# Fitting a nanobody to acid sugar phosphatase

An arginine on a helix of acid sugar phosphatase, the Bacillota enzyme that is the target here, forms salt bridges with two glutamates of the starting nanobody. Most of the surrounding site is made of loops.

Target sequence: MTKETLLKETDAFLFDLDGTVYLDETPIGDVKGTLARLRAMHKRIVFLTNNSSKTEAEYRQKLTRIGLWGEGDLVYTSAMATAEHVAARFPHKRVYLLATDAVKEEFSRTVPLVEEAPDVVILAYDTTLTFAKMKRFNEFLAGGAVFLATHPDAVCPTAGVSMPDVGAFLELFYTSSGRRPDLIVGKPGTAMGEGLERRLGIPRTRMCMTGDRMHTDIRFGNNCGMHTVLVLSGETTEETMKNFPDRPDLVLPDVNALV

Starting nanobody: EVQLLESGGGLVQPGGSLRLSCAASGRSISFFIMAWFRQAPGKERELVSEINRYGVPYYADSVKGRFTISRDNSKNTLYLQMNSLKPEDTAVYYCNAMGQEGYIYKEYWGQGTLVTVSS

Computed backbone of the complex, before any changes:
């Protein structure tokens, strides 16, 4: 597929964050200019992340601070996708969310939350996790609540040592409860893609997922029937991409080669 | 792919009972959260009862104590025992299956079975 054909067939560009549009606090090359050109072509820009440790507002503030945010853009986190799914599929159920206080507040604007006797429990990336929170969540799992998770990622990369992510928490709770989630919403899960389609009113076949990870970003796009762009500016190299069965429509050195 | 077929609806007097069945084909329901929804004329479809993969049920407040959901994975069938029926229970009842295979979200609906509660 050529860049010209991909641009013609895409109405919404979905961008993963770290490794795709920025590294920590630094935009990757002239991403600001690249995004401006896409907006000038009347393309929707979505900043898409599995990370459910921060709110939409926190990500939007970061994107504004580093110069990447534009009017009409969307931030879409796995926590937002999970909230929308719960509102649609589990109306009137009592919902417990294991998350930071900020993410719980954001989530509660869509789905009211309870602290006792939940029908649905949701595991998010709670970077304020304590044993008390683990104990409560495990007790709710033993009580038979429907079990959701925002995403499956096992590790959260840092500049130093990688940190455990929701995938590691899933193994913790599997060990103590014997339970696996009934649904994992975020990438590479198609539930997140369905949420994007409802949110944007754009068919998934007219979306492009751009990211740096084969098993998360490219697999997500392929699972959803989206166009896919792999960028080599993050986790995946030309050598390591061969270890995956997934096939992106384009492979670019970075996102700036789109336009 | 899963196909769901409801049966057991009909006309019943207030205070009566009905047992709905939902026969699934194509795949085992053991992987799905199974549910009954209903839609009365002029109203939105609403969740009646749900049962997860481990057999733990949920009931809407309007039916709690009167309805019993169960599943028989060996027969690939979902049931709803409806007792002490009231006119407000009149609706088309739909079987629903929801789950995820790999990372592919799947949701299936039956065509519905009519329950009429009338004297």
């Amino acid at each position: 597929m050529t860049k010209e054909t991909l641009l013609k067939e895409t109405d919404a560009f979905l961008f993963d964050l770290d490794g795709t549009v920025y590294l920590d606090e630094t935009p990757i090359g002239d991403v600001k200019g690249t995004l401006a050109r896409l907006r000038a072509m009347h393309k929707r820009i979505v900043f898409l992340t599995n990370n459910s440790s921060k709110t939409e507002a926190e990500y939007r503030q970061k994107l504004t601070r580093i110069g990447l945010w534009g009017e009409g853009d969307l931030v879409y986190t796995s926590a937002m996708a999970t909230a929308e799914h719960v509102a649609a599929r589990f109306p009137h159920k009592r919902v417990y969310l294991l998350a930071t206080d900020a993410v719980k507040e954001e989530f509660s604007r869509t789905v009211p939350l309870v602290e006792e006797a939940p029908d649905v429990v949701i595991l998010a990336y709670d970077t304020t996790l304590t044993f008390a929170k683990m104990k409560r969540f495990n007790e709710f799992l033993a009580g038979g609540a429907v079990f959701l998770a925002t995403h499956p990622d096992a590790v959260c990369p840092t500049a130093g040592v990688s940190m455990p992510d929701v995938g590691a928490f899933l193994e913790l709770f599997y060990t103590s409860s014997g339970r696996r989630p009934d649904l994992i919403v975020g990438k590479p899960g198609t539930a997140m893609g369905e949420g994007l389609e409802r949110r944007l009113g754009i068919p998934r076949t007219r979306m492009c997922m751009t990211g740096d990870r084969m098993h998360t970003d490219i697999r997500f796009g392929n699972n959803c029937g989206m166009h896919t762009v792999l960028v080599l500016s993050g986790e995946t190299t030309e050598e390591t991409m061969k270890n995956f069965p997934d096939r992106p429509d384009l492979v670019l050195p970075d996102v700036n080669a789109l336009v | 792919e899963v196909q769901l077929l409801e049966s057991g609806g009909g006309l019943v007097q207030p205070g009566g009972s009905l047992r709905l069945s939902c026969a699934a084909s194509g795949r085992s329901i053991s992987f799905f959260i199974m549910a009954w929804f209903r839609q009365a004329p002029g109203k939105e479809r609403e969740l009646v009862s749900e049962i997860n993969r481990y057999g733990v049920p949920y009931y809407a407040d309007s039916v709690k104590g009167r309805f019993t959901i169960s599943r028989d994975n060996s027969k690939n069938t979902l049931y709803l025992q409806m007792n002490s029926l009231k006119p407000e229970d009149t609706a088309v009842y739909y079987c629903n299956a929801m789950g995820q295979e790999g990372y592919i979200y799947k949701e299936y609906w039956g065509q519905g079975t009519l329950v009429t509660v009338s004297s």

Every structure and binding effect here is a computed estimate, plausible perhaps, but never measured. Numbering runs sequentially along each chain, not by an antibody scheme. Each variant is made from the parent, the best design so far.

## The CDR2 tyrosines

The binder's Y54 rests against target R179. Does Y54K help or hurt?

It is predicted to hurt badly. K54 still touches R179, but the binder's R53 loses its hydrogen bond to the backbone of target R180. The likely trouble is a positive charge placed beside two target arginines.

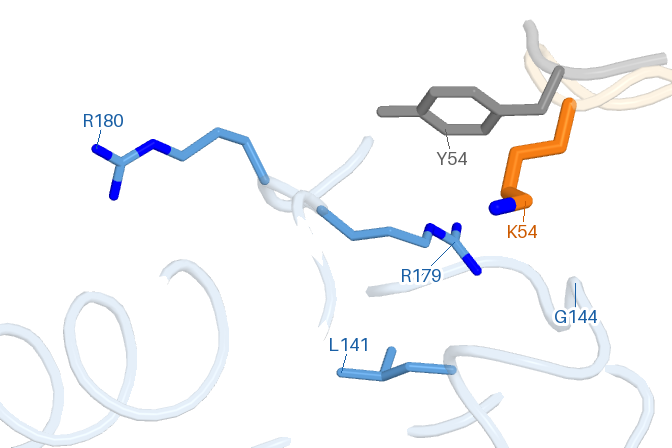
Y54K near target G144, R179 and R180, with the old side chain gray, the new one orange and target residues blue. These views use one predicted model apiece and draw its polar contacts as dashes; the text counts only contacts that most of the models share.

The binder's Y58 lies against target K93 and D119. After Y58H, does the nanobody bind more or less avidly?

Less avidly, the prediction suggests. H58 keeps K93 but loses D119, perhaps because the smaller ring cannot span both.

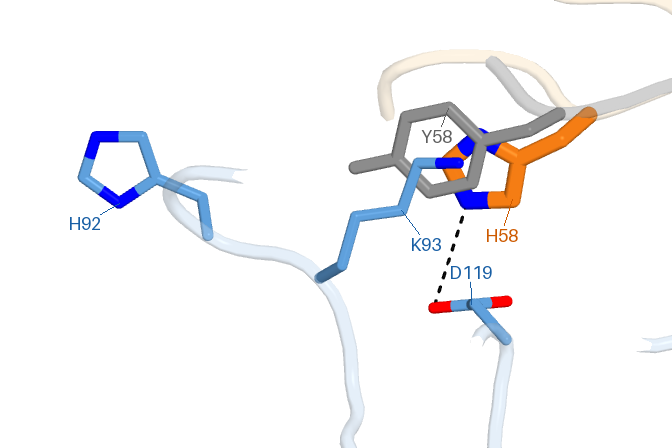
Y58H beside target H92, K93 and D119.

## CDR3 and the neighbouring loops

The binder's Y103 touches target P152, I184, P188 and G189, I104 meets N223, and Y105 contacts H85, L183, A191 and E194. Both tyrosines hydrogen-bond to target T190 through their backbones. Does Y103H+I104K+Y105S gain or lose affinity?

It loses a great deal of predicted affinity, and the binder can no longer be placed reliably. Swapping three bulky, largely nonpolar residues for more polar ones probably removes too much packing, though no single mutation can be blamed.

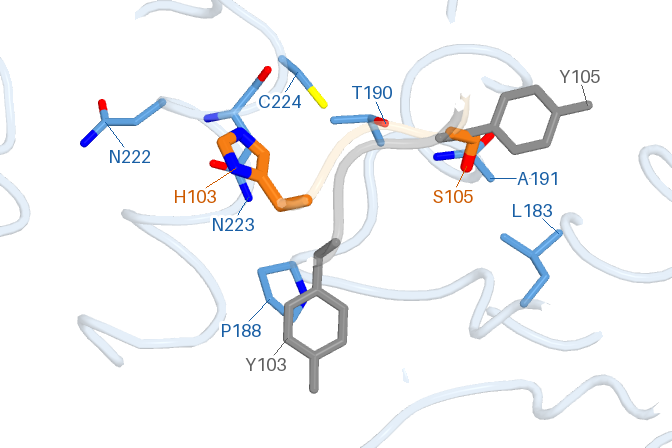
Y103H and Y105S, laid onto the parent's pose, near target L183, P188, T190 and A191.

The binder's I33 sits against target V146 and D182, V56 against G144, and I104 against N223. Does I33R+V56S+I104T help or hurt?

It hurts severely in the prediction, leaving no trustworthy binding pose. All three CDRs give up a hydrophobic side chain, and arginine may be too large for the space beside target V146, but these effects cannot be separated.

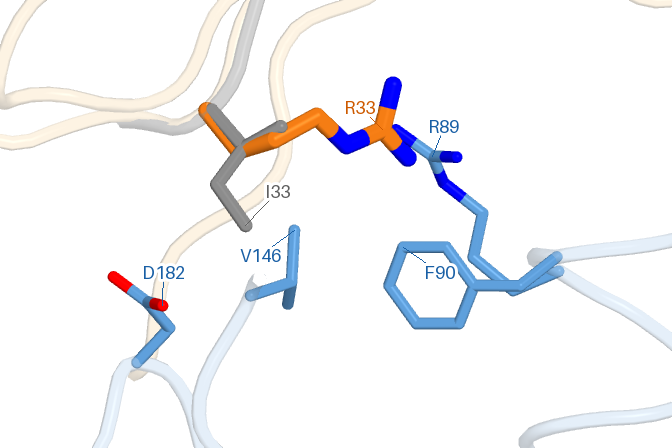
I33R, laid onto the parent's pose, among target R89, F90, V146 and D182.

## CDR2 against the target's loops

The parent is still the starting design, with its Y54 on target R179. After Y54Q, does it bind more or less avidly?

More avidly, by prediction, and this variant becomes the parent. Q54 touches target G144 as well as R179, and the binder's N52 gains contact with target V146. The hydrogen bond from R53 to target R180 disappears, just as with lysine, so that loss is unlikely to explain Y54K. A neutral amide probably suits this positive patch better.

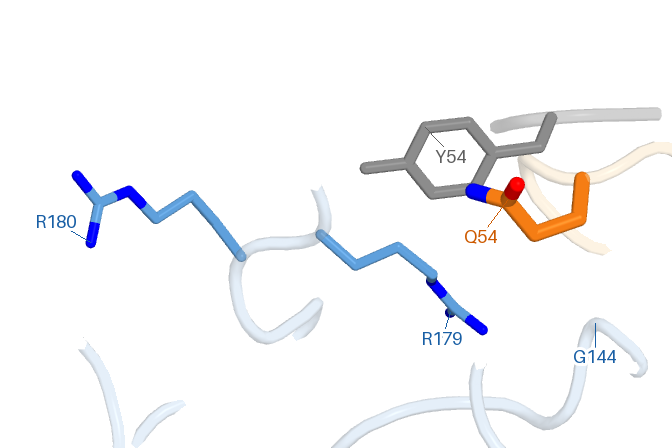
Y54Q beside target G144, R179 and R180.

In this parent, Y58 touches only target K93. Does Y58W gain or lose affinity?

It gains predicted affinity and is carried forward. W58 contacts target H92, K93 and D119 and hydrogen-bonds to D119. Together with the histidine result, this suggests that a larger ring covers the patch more fully.

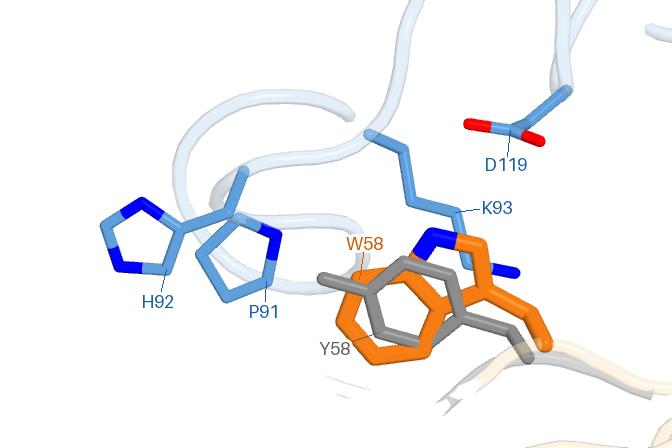
Y58W beside target P91, H92, K93 and D119.

## The margins of CDR1 and CDR3

The binder's F31, G99 and G102 make no lasting contact with the target. Does F31E+G99I+G102D help or hurt?

It is predicted to help, and all three mutations join the parent. E31 and I99 remain without stable contacts, while D102 grazes target R219 and N223. The binder's Y103 picks up R219, and its M98 loses target F90. A negative charge near R219 may be useful, or replacing two glycines may stiffen the loop, but no one mutation can take the credit.

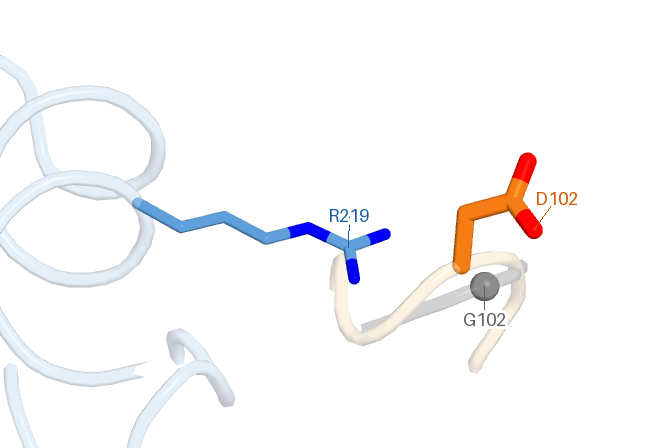
G102D near target R219.

The binder's new I99 has no regular partner on the target. After I99R, is binding more or less avid?

Apparently neither: computed binding looks unchanged, and the parent keeps I99. R99 finds no partner either, although M98 regains target F90. This side chain probably lies too far from the target to matter much.

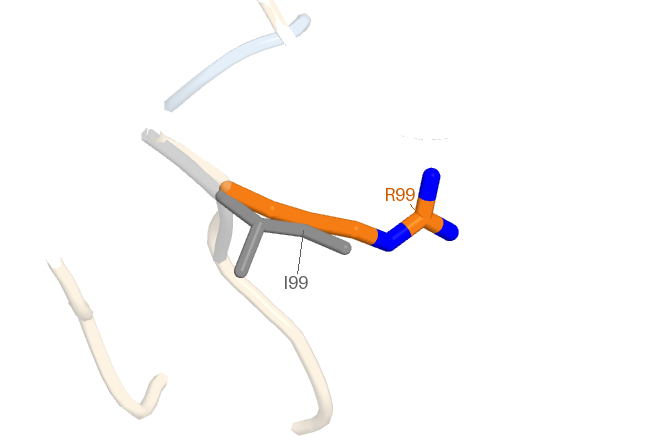
I99R, with no target residue close enough to draw.

## The base of CDR2

The binder's E50 forms salt bridges with target R89 and K93 and leans on F90. Does E50P gain or lose affinity?

Predicted affinity falls sharply, and no dependable pose emerges. Proline cannot make either salt bridge, and it may also distort the strand leading into CDR2.

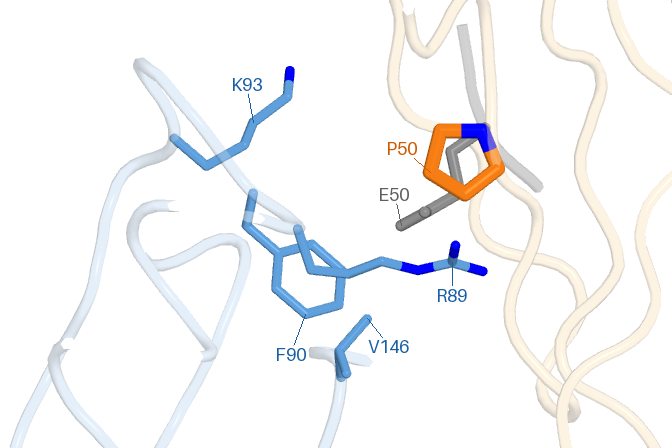
E50P with target R89, F90, K93 and V146.

## Along CDR3

The binder's D102 brushes target R219 and N223, and I104 touches N223. Between them, Y103 contacts target P152, I184, P188, G189 and R219 and pairs backbones with T190. Does D102S+Y103L+I104G help or hurt?

It is expected to hurt greatly. L103 touches only target N223, while S102 and G104 hold no contacts. The binder's Q100 also stops packing against target I184, and Y105 loses its bond to T190. The loop seems to have shifted, perhaps loosened by the glycine.

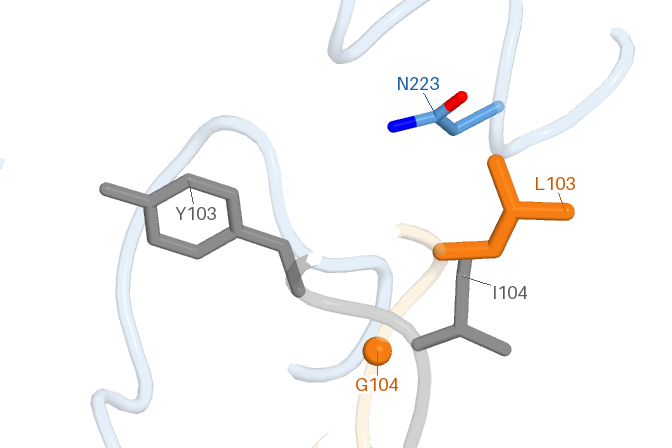
Y103L and I104G near target N223, with the parent laid onto the new pose.

The binder's Y105 now lies against target H85, L183 and A191, its backbone bonded to T190. After Y105W, is binding more or less avid?

Less avid, as modelled. W105 keeps H85 and L183 but loses A191 and the T190 bond. The binder's I33, E50 and Y103 also lose target V146, F90 and G189, respectively. The larger ring may nudge the whole nanobody out of position.

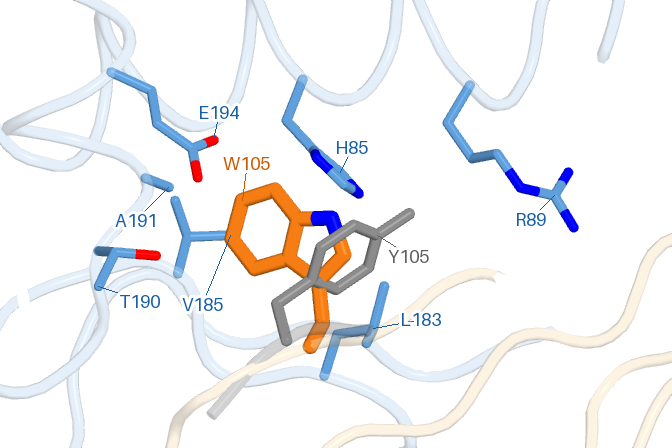
Y105W among target H85, L183, T190 and A191.

The binder's Y103 spreads across target P152, I184, P188, G189 and R219. Does Y103D gain or lose affinity?

Neither: predicted affinity is about the same, and the parent stays. D103 packs only against P188, yet its backbone bond to target T190 survives. That bond may matter more than the ring.

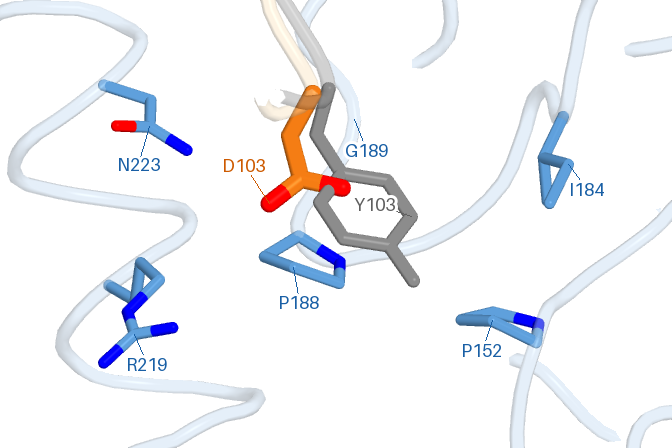
Y103D near target P152, I184, P188, G189 and R219.

Does Y103W, which enlarges the ring on that same patch, help or hurt?

Neither, according to the prediction, so Y103 remains. W103 retains the T190 bond and every neighbour except R219, while the binder's Q100 loses its packing against target I184. Very different side chains seem acceptable here while the backbone stays paired.

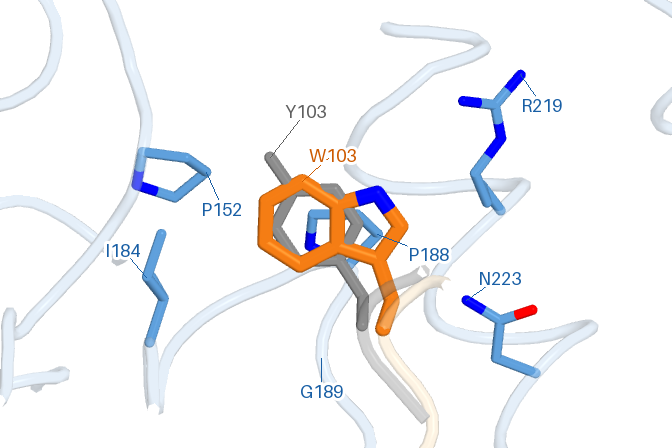
Y103W near target P152, I184, P188, G189 and R219.

The binder's I104 touches target N223, Y105 engages H85, L183, A191 and T190, and E107 forms a salt bridge with R89. After I104R+Y105E+E107A, is binding more or less avid?

Less avid, the calculation suggests. R104 hydrogen-bonds to N223, and E105 bonds to H85, pairs with R89 and still touches L183. However, the A191 and T190 contacts go, and A107 has no stable partner. The binder's N96, E50 and L47 also lose contacts with target R89, F90 and P91, respectively. The new polar bonds apparently cannot repay these combined losses.

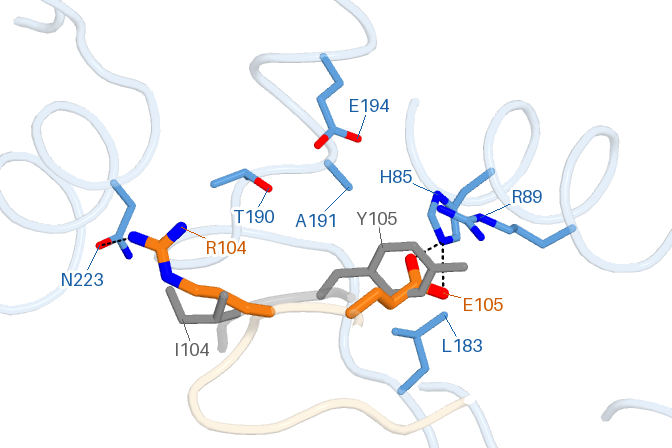
Y105E and I104R near target H85, R89, L183 and N223.

## The whole interface

The best design is F31E+Y54Q+Y58W+G99I+G102D. It is predicted to bind far better than the start, with a confidently modelled interface.

Final nanobody: EVQLLESGGGLVQPGGSLRLSCAASGRSISEFIMAWFRQAPGKERELVSEINRQGVPWYADSVKGRFTISRDNSKNTLYLQMNSLKPEDTAVYYCNAMIQEDYIYKEYWGQGTLVTVSS

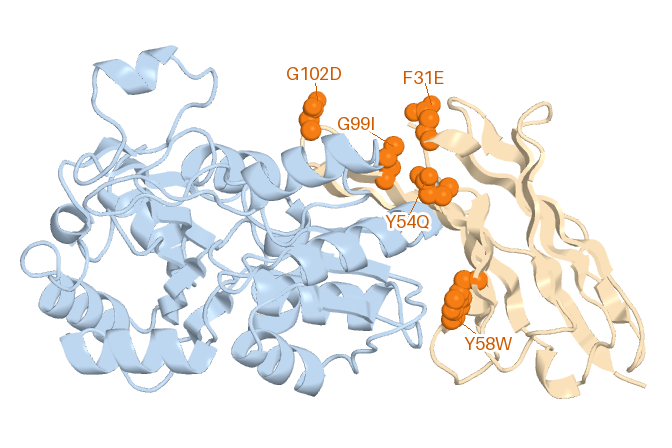
The final complex, with the target pale blue, the binder pale orange and side chains that differ from the start as orange spheres.

What does this target want from a binder?

The predictions favor acidic partners for target R89 and K93: the binder's E50 bridges both, with E107 and N96 also holding R89. In CDR2 they favor neutral glutamine at 54, beside target R179, and a large aromatic at 58, across target H92, K93 and D119. Hydrophobic I33, V56 and I104 look worth keeping, as does F31E+G99I+G102D, though the evidence for these comes from grouped mutations.

In CDR3, they favor a loop whose backbone bonds to target T190 from positions 103 and 105, with tyrosine at 105. The side chains at 99 and 103 appear more forgiving. The predictions argue against lysine at 54, histidine at 58, proline at 50, tryptophan at 105, and replacing several packing residues at once.